User: The target is a nonstructural protein from unclassified Microviridae, possibly a single domain of it.

Target sequence: MKFLYSVKDSKAGCFVSFVVGDSDSVIQRGFISSMLGDSDLSNFPQDFDLYCLGSVNPITGFLEPLITPRLICSGFDAKSLALNLVSSAAASGLHQAGGVSSTPEEGV

Starting nanobody, numbered sequentially along the chain: QVQLVESGGGLVQAGGSLRLSCAASGFTSPILNWYWYRQAPGKEREWVAAIFVFSGSTEYADSVKGRFTISRDNAKNTVYLQMNSLKPEDTAVYYCYVFSSGGYWGQGTQVTVSA

Here is the predicted structure of the unmutated complex.
């Protein structure tokens, strides 16, 4: 089962940036990382929130909307978390912007 | 099986241009951040550029700003690095790194810039 995620722009009154995924935490991490660039999202994080809108069945193509969009992460919280990650990386002196973690093993 | 394949590296004279590609395949989760890193002989791997999917924004290391451009093609699940005005100091192995369900590295492509 997959889910439809989107960012709501409260000033424009609309949803933007639609993504299909299967993990709230993975999608949230991507939203947090996007706060590191220079954009309307990163400059006005209070205006943008990440939601789950419903389910997508990858076998049948059936869409099932949530009765109410479910908040995953506020833009304000995402910006705060992103800034904490940058501050920690800068203090360690090990890695540049964009972050580097352990490399996953490639399949054999 | 998850794969990242870099291509487009090679030998070029200073002032020249190259375009690197990184094609992703086998990912079941969306790729939300794309990065280029590079490593010169005897040096630590350094970040070069990033593109963030939710904002569409790009960021660059100071050493490459104005010369390099990161872009992506969603339909091909591919990120590019357009490198212009190349300098001998840009000589390195260039690595693609992506964030999806976790962090994944490509195998790298060699870029050599001759004086």
């Amino acid at each position: 089962m997959k889910f439809l995620y989107s960012v709501k722009d409260s000033k424009a009154g609309c949803f933007v940036s639609f993504v299909v995924g299967d993990s709230d935490s993975v999608i949230q991490r991507g939203f947090i990382s996007s706060m590191l660039g220079d954009s309307d999202l990163s400059n006005f994080p209070q205006d943008f929130d990440l939601y789950c809108l419903g389910s997508v069945n990858p076998i049948t193509g059936f869409l099932e909307p949530l009765i109410t969009p479910r908040l995953i992460c506020s833009g304000f919280d995402a910006k705060s978390l992103a800034l904490n990650l940058v501050s920690s990386a800068a203090a360690s002196g090990l890695h540049q912007a964009g972050g580097v973690s352990s490399t996953p093993e490639e399949g054999v | 099986q998850v794969q990242l394949v870099e291509s487009g590296g090679g030998l070029v004279q200073a002032g020249g241009s190259l375009r690197l590609s990184c094609a992703a395949s086998g990912f079941t989760s969306p790729i939300l951040n794309w990065y280029w890193y590079r490593q010169a002989p005897g040096k630590e791997r350094e970040w070069v550029a990033a593109i963030f999917v939710f904002s569409g924004s790009t960021e660059y290391a100071d050493s490459v700003k104005g010369r390099f451009t990161i872009s992506r093609d969603n339909a091909k699940n591919t990120v590019y690095l357009q490198m212009n005005s190349l300098k001998p100091e840009d000589t390195a192995v260039y690595y693609c790194y992506v964030f999806s369900s976790g962090g994944y590295w490509g195998q790298g492509t060699q870029v050599t810039v001759s004086a």

Advisor: All the structures and changes in binding discussed here come from computation, not measurement.

User: What does Phe52Tyr do in the binder's CDR2?

Advisor: It is predicted to improve binding. Phenylalanine rests against the target's helical Ser33 and Ser34, and tyrosine keeps those contacts while reaching Leu36 in the following loop. Elsewhere, binder Pro30 picks up target Val20 and binder Phe99 picks up target Val26. The hydroxyl probably extends the ring's reach without disturbing its fit. This variant becomes the template.

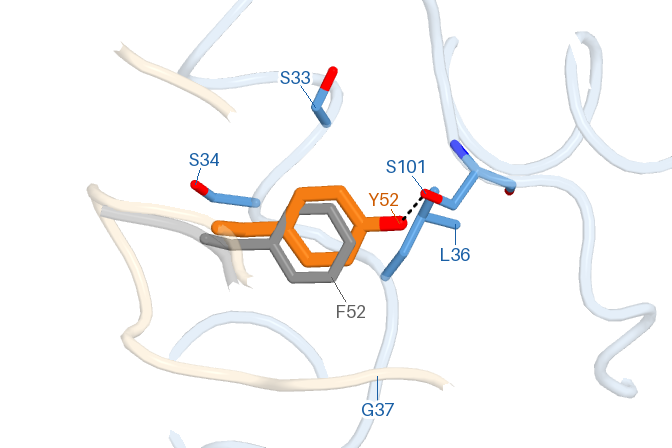
Phe52Tyr near target Ser33, Ser34 and Leu36, with the old side chain gray, the new one orange and target residues blue. Only one of the repeated predictions is pictured each time, with dashes for its possible hydrogen bonds; the text counts only contacts that most of the models share.

User: What about Tyr104Lys in CDR3?

Advisor: It scores about level with the template, which stays as it is. The tyrosine has no lasting contact with the target, whereas lysine forms a salt bridge with Glu106 in the target's tail. Binder Trp105 also gains a hydrogen bond, but the new contacts of binder Pro30 and Phe99 disappear. These changes may cancel, or an exposed salt bridge may simply be worth little.

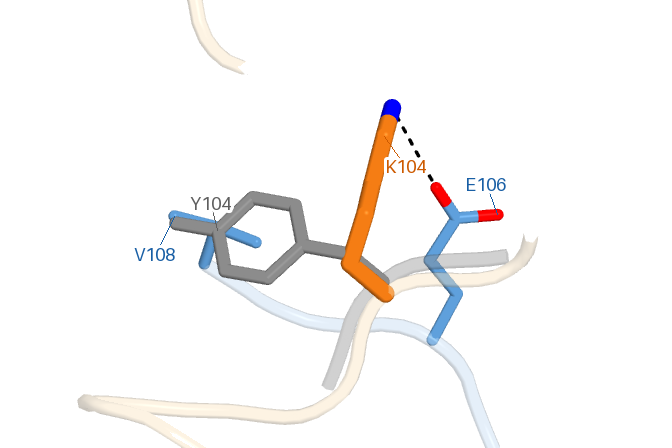
Tyr104Lys with target Glu106 and Val108.

User: How does Ser57Asn fare in CDR2?

Advisor: This variant is predicted to bind much more weakly, so serine stays. In the template, the serine hydrogen-bonds to the backbone of target Leu36 and lies against Gly37. With asparagine, no reliable binding arrangement emerges. The longer amide may be unable to make the same bond so close to the target's main chain.

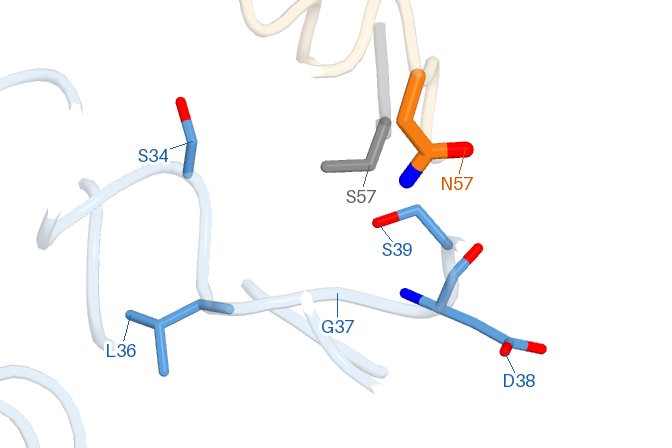
Ser57Asn beside target Leu36, Gly37 and Asp38.

User: And Ser55Thr, in the same loop?

Advisor: It scores far below the template and is dropped. Binder Ser55 hydrogen-bonds to the backbone of target Ser34 and nestles against that residue and Leu41. Threonine keeps a hydroxyl, yet the model cannot place the variant with confidence. Its extra methyl group may crowd the site or strain the loop.

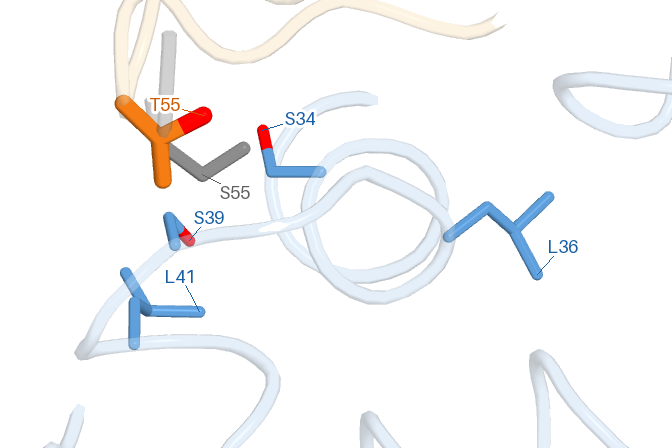
Ser55Thr among target Ser34, Leu36, Ser39 and Leu41.

User: What happens with Ala50Tyr in CDR2?

Advisor: The edit is predicted to be very harmful and is not kept. Alanine makes no consistent contact with the target, so there is no lost interaction to blame, and the variant's position on the target is uncertain. A large ring here might obstruct the target's approach or displace nearby binder side chains.

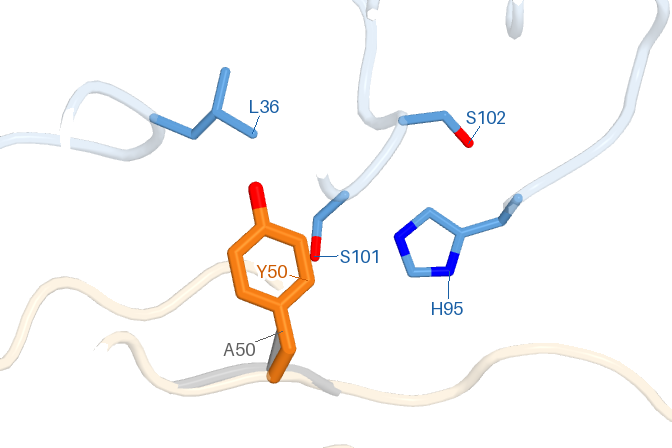
Ala50Tyr overlaid on the template's pose, with target Leu36, His95, Ser101 and Ser102.

User: What is the effect of Phe54Gln in CDR2?

Advisor: It is predicted to impair binding severely, and the template is unchanged. Binder Phe54 sits in a largely hydrophobic pocket between the target's strands (Val7, Val19, Leu50) and helix (Ile27, Gly30, Phe31). Its backbone also hydrogen-bonds to target Ser17 and Ser34. The glutamine variant has no dependable pose, probably because a polar amide is a poor substitute for a ring in such greasy surroundings.

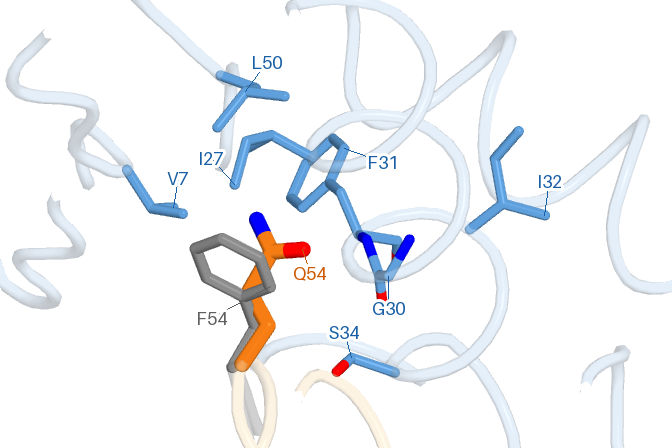
Phe54Gln overlaid on the template's pose, with target Val7, Ile27, Phe31 and Leu50.

User: And Phe54Trp?

Advisor: That is predicted to be harmless, though it offers no clear gain, so phenylalanine remains. Tryptophan keeps the pocket contacts and reaches target Tyr5 and Ser6 as well, while the backbone hydrogen bond to target Ser17 is lost. The pocket appears to accept either aromatic side chain, with the extra packing perhaps offset by that lost bond.

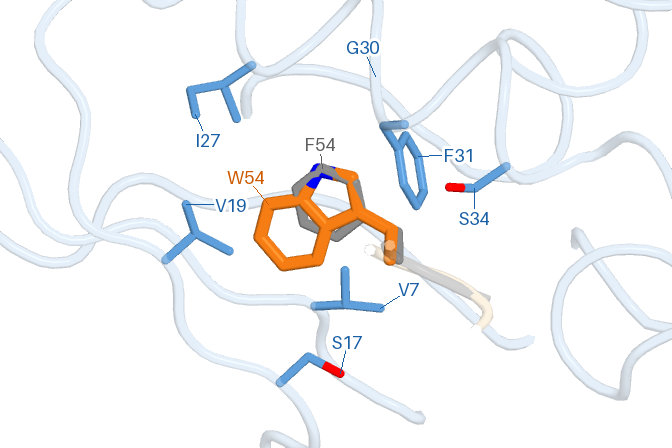
Phe54Trp among target Val7, Val19, Ile27 and Phe31.

User: How does Ser55Asp compare with the template?

Advisor: It scores far lower and is set aside. No convincing complex is modelled to replace the one in which serine bonds to the target's Ser34 backbone. Aspartate is bigger and normally cannot donate a hydrogen bond. Together with the threonine result, this suggests a site that needs a very small, unbranched donor.

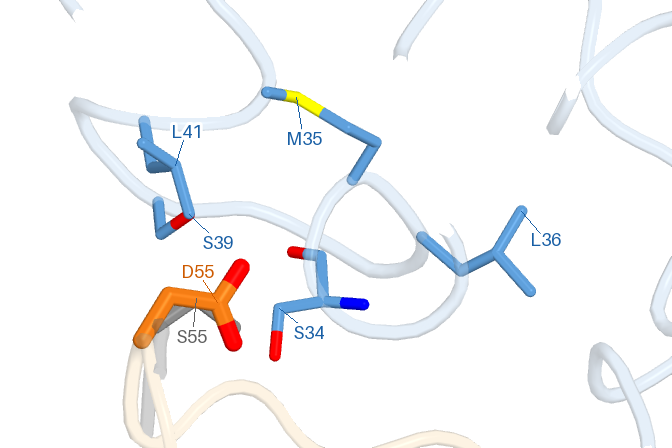
Ser55Asp overlaid on the template's pose, near target Ser34, Ser39 and Leu41.

User: What does Tyr52Ser do?

Advisor: Binding is predicted to be much weaker, so tyrosine is retained. Its ring covers target Ser33, Ser34 and Leu36, while the serine variant finds no well-defined placement. Serine is probably too short to span that surface, and a hydroxyl alone does not seem to suffice.

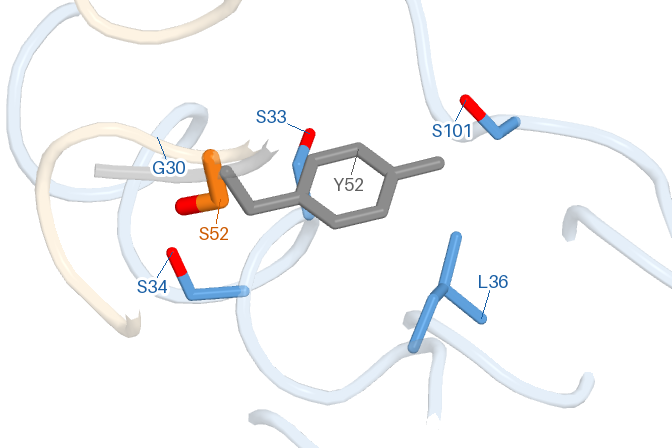
Tyr52Ser overlaid on the template's pose, with target Ser33, Ser34 and Leu36.

User: What about Tyr52Trp?

Advisor: It also scores far below the template and is discarded. The model gives no trustworthy picture of how this variant would sit. Tryptophan is aromatic, but its fused rings may be too broad for the space tyrosine occupies by target Ser33 and Ser34. The tolerance seen at binder position 54 does not extend here.

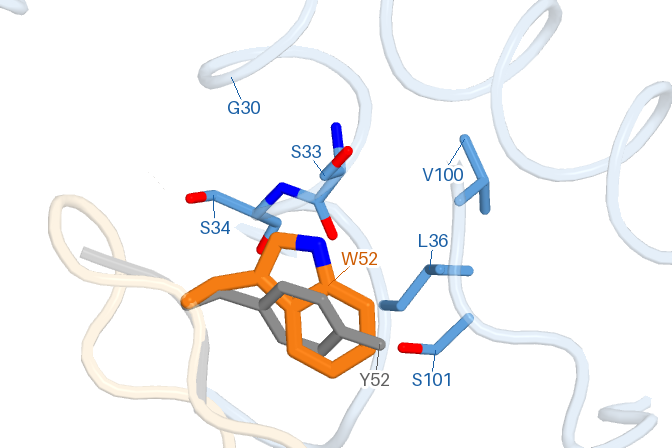
Tyr52Trp overlaid on the template's pose, with target Gly30, Ser33, Ser34 and Leu36.

User: And Tyr52Arg?

Advisor: The edit is predicted to impair binding greatly, again leaving tyrosine in place. The bound arrangement is too uncertain to assign new contacts. Arginine has the length, but a flexible, charged chain probably cannot reproduce the ring's fit against the uncharged end of the target's helix.

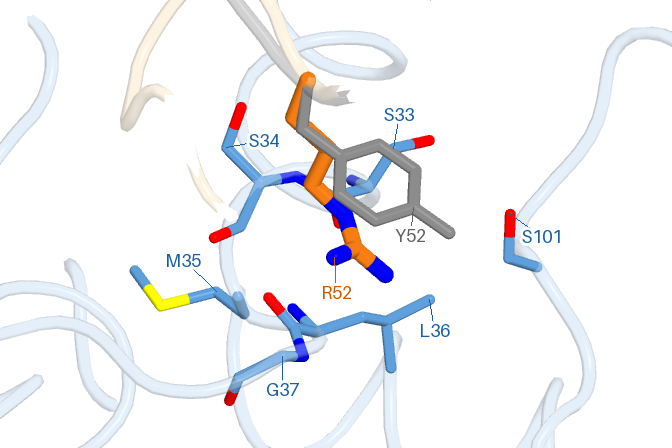
Tyr52Arg overlaid on the template's pose, with target Ser33, Ser34, Leu36 and Gly37.

User: How does Phe99Tyr fare in CDR3?

Advisor: Predicted binding is essentially unchanged, and the template keeps phenylalanine. Both rings lie against Val26 and Arg29 on the target's helix, so the hydroxyl appears to be tolerated without contributing. Binder Tyr35 gains contacts with Ala97 and Gly98 in the target's tail, with no evident benefit.

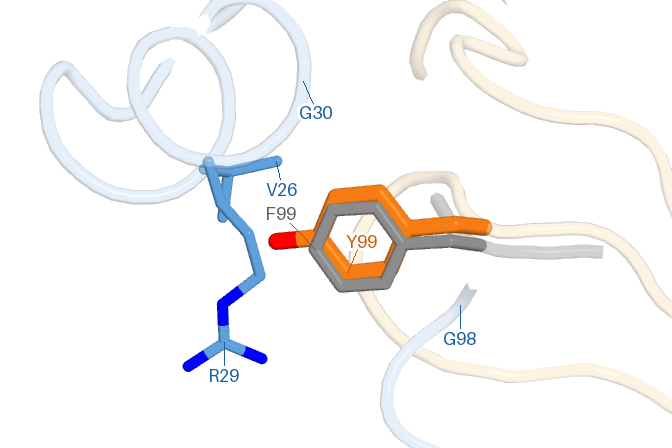
Phe99Tyr beside target Val26 and Arg29.

User: What happens with Glu59Tyr in CDR2?

Advisor: This variant is predicted to bind far more weakly and is not carried forward. Glutamate lies against the target's loop at Gly37, whereas the tyrosine variant cannot be positioned reliably. A stiff, bulky ring may fit poorly where a flexible chain can follow the loop.

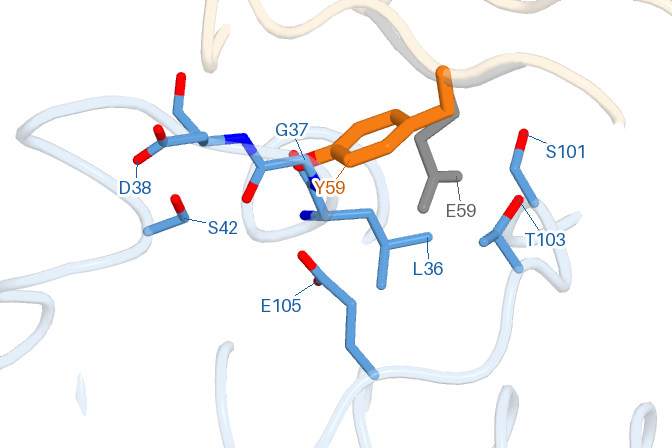
Glu59Tyr overlaid on the template's pose, near target Leu36, Gly37 and Asp38.

User: What does Pro30Gly do in CDR1?

Advisor: It is predicted to improve binding greatly. Proline presses against the target's strand at Val19, Val20 and Gly21. Glycine gives up that packing and forms a backbone-to-backbone hydrogen bond with target Val20. Proline lacks a backbone NH, so replacing it supplies a donor and may let the loop approach the strand more closely. Binder Ser29 also gains a hydrogen bond to target Lys2, and binder Thr28 now bonds to that lysine through its side chain instead of its backbone. The variant, carrying Tyr52 and Gly30, becomes the template.

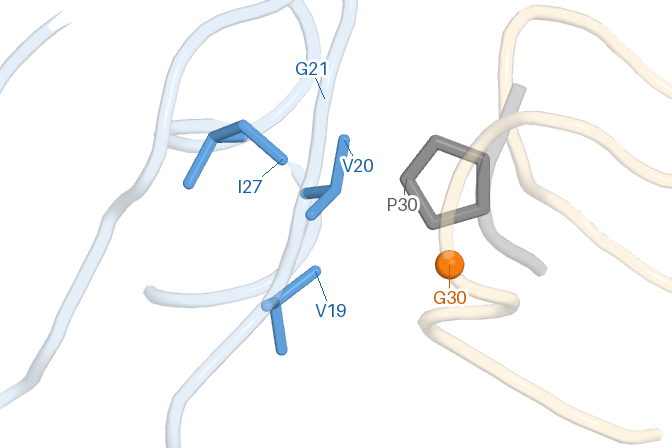
Pro30Gly alongside target Val19, Val20 and Gly21.

User: How does Tyr52Leu do on this template?

Advisor: It scores far below it, so tyrosine stays. Leucine still touches target Ser34 but loses Ser33 and Leu36. Binder Ser55 and Ser57 also lose their hydrogen bonds to the target's backbone, and new contacts elsewhere do not compensate. Across the variants at this position, a six-membered aromatic ring seems to be what fits, perhaps helping to seat the rest of CDR2.

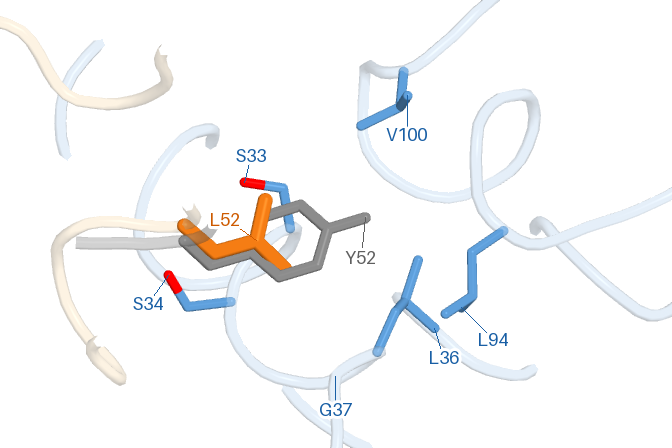
Tyr52Leu with target Ser33, Ser34, Leu36 and Gly37.

User: What about Thr28Val in CDR1?

Advisor: It is predicted to be highly harmful and is left out. Threonine hydrogen-bonds to target Lys2, while valine makes no persistent contact with the target. The two side chains are nearly the same shape, with a methyl replacing the hydroxyl, so the lost hydrogen bond is the likely cause.

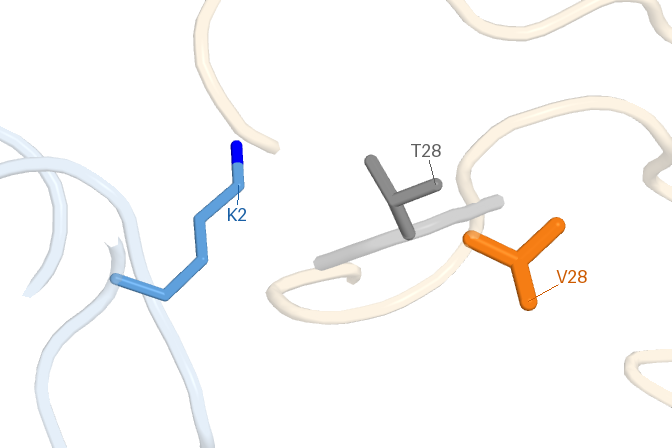
Thr28Val next to target Lys2.

User: What is the effect of Glu59Arg?

Advisor: The variant is predicted to bind more tightly and becomes the template. Both glutamate and arginine lie against target Leu36 and Gly37, so the contacts do not explain the gain. Arginine keeps the flexibility that tyrosine lacks, and its positive charge may better suit a loop containing target Asp38, although no salt bridge is modelled.

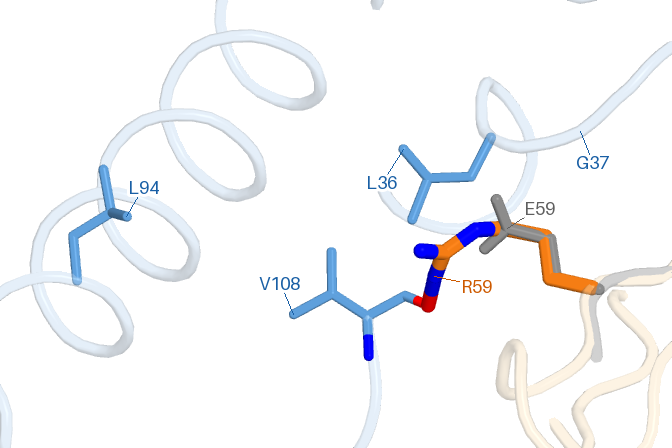
Glu59Arg with target Leu36 and Gly37.

User: And Ser29Pro in CDR1?

Advisor: It scores far below the template, which keeps serine. The serine hydrogen-bonds to target Lys2 and Asp22, whereas proline merely rests against Gly21 and Asp22. Binder Thr28 also loses its bond to target Lys2, and binder Leu32 loses contact with target Val19. Removing the hydroxyl and constraining the backbone probably unsettles this whole stretch of CDR1.

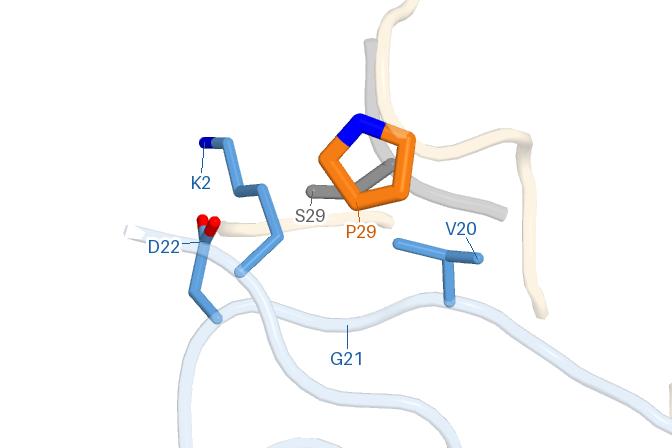
Ser29Pro near target Lys2, Gly21 and Asp22.

User: Which design comes out best overall?

Advisor: The one carrying Phe52Tyr, Pro30Gly and Glu59Arg. It scores far above the starting nanobody, and its interface is modelled with confidence.

Final sequence: QVQLVESGGGLVQAGGSLRLSCAASGFTSGILNWYWYRQAPGKEREWVAAIYVFSGSTRYADSVKGRFTISRDNAKNTVYLQMNSLKPEDTAVYYCYVFSSGGYWGQGTQVTVSA

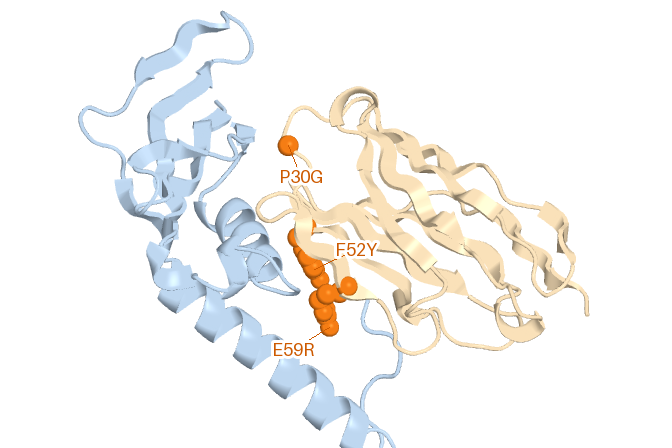
The whole final complex, with the target pale blue, the binder pale orange and side chains that differ from the start as orange spheres.

User: What does this target want from a binder?

Advisor: The predictions favor an aromatic anchor with precisely placed hydrogen bonds around it. Binder position 54 needs a large hydrophobic ring, phenylalanine or tryptophan, for the pocket between the target's strands and helix. Position 52 is more selective, preferring tyrosine, then phenylalanine, against target Ser33 and Ser34. Serines at binder positions 55 and 57 bond to the target's backbone, and arginine is the preferred residue of those tried at 59.

In CDR1, the predictions favor the hydroxyls of Thr28 and Ser29 facing the target's Lys2 and Asp22, with glycine at 30 pairing with the backbone of target Val20. In CDR3, either phenylalanine or tyrosine serves at 99.

They disfavor proline at binder positions 29 and 30, loss of the hydroxyl at 28, larger residues at 55 and 57, tyrosine at 50 or 59, a polar amide at 54, and small, aliphatic, charged or oversized replacements at 52. Extra contacts with the target's tail come and go between variants and bring no consistent predicted gain.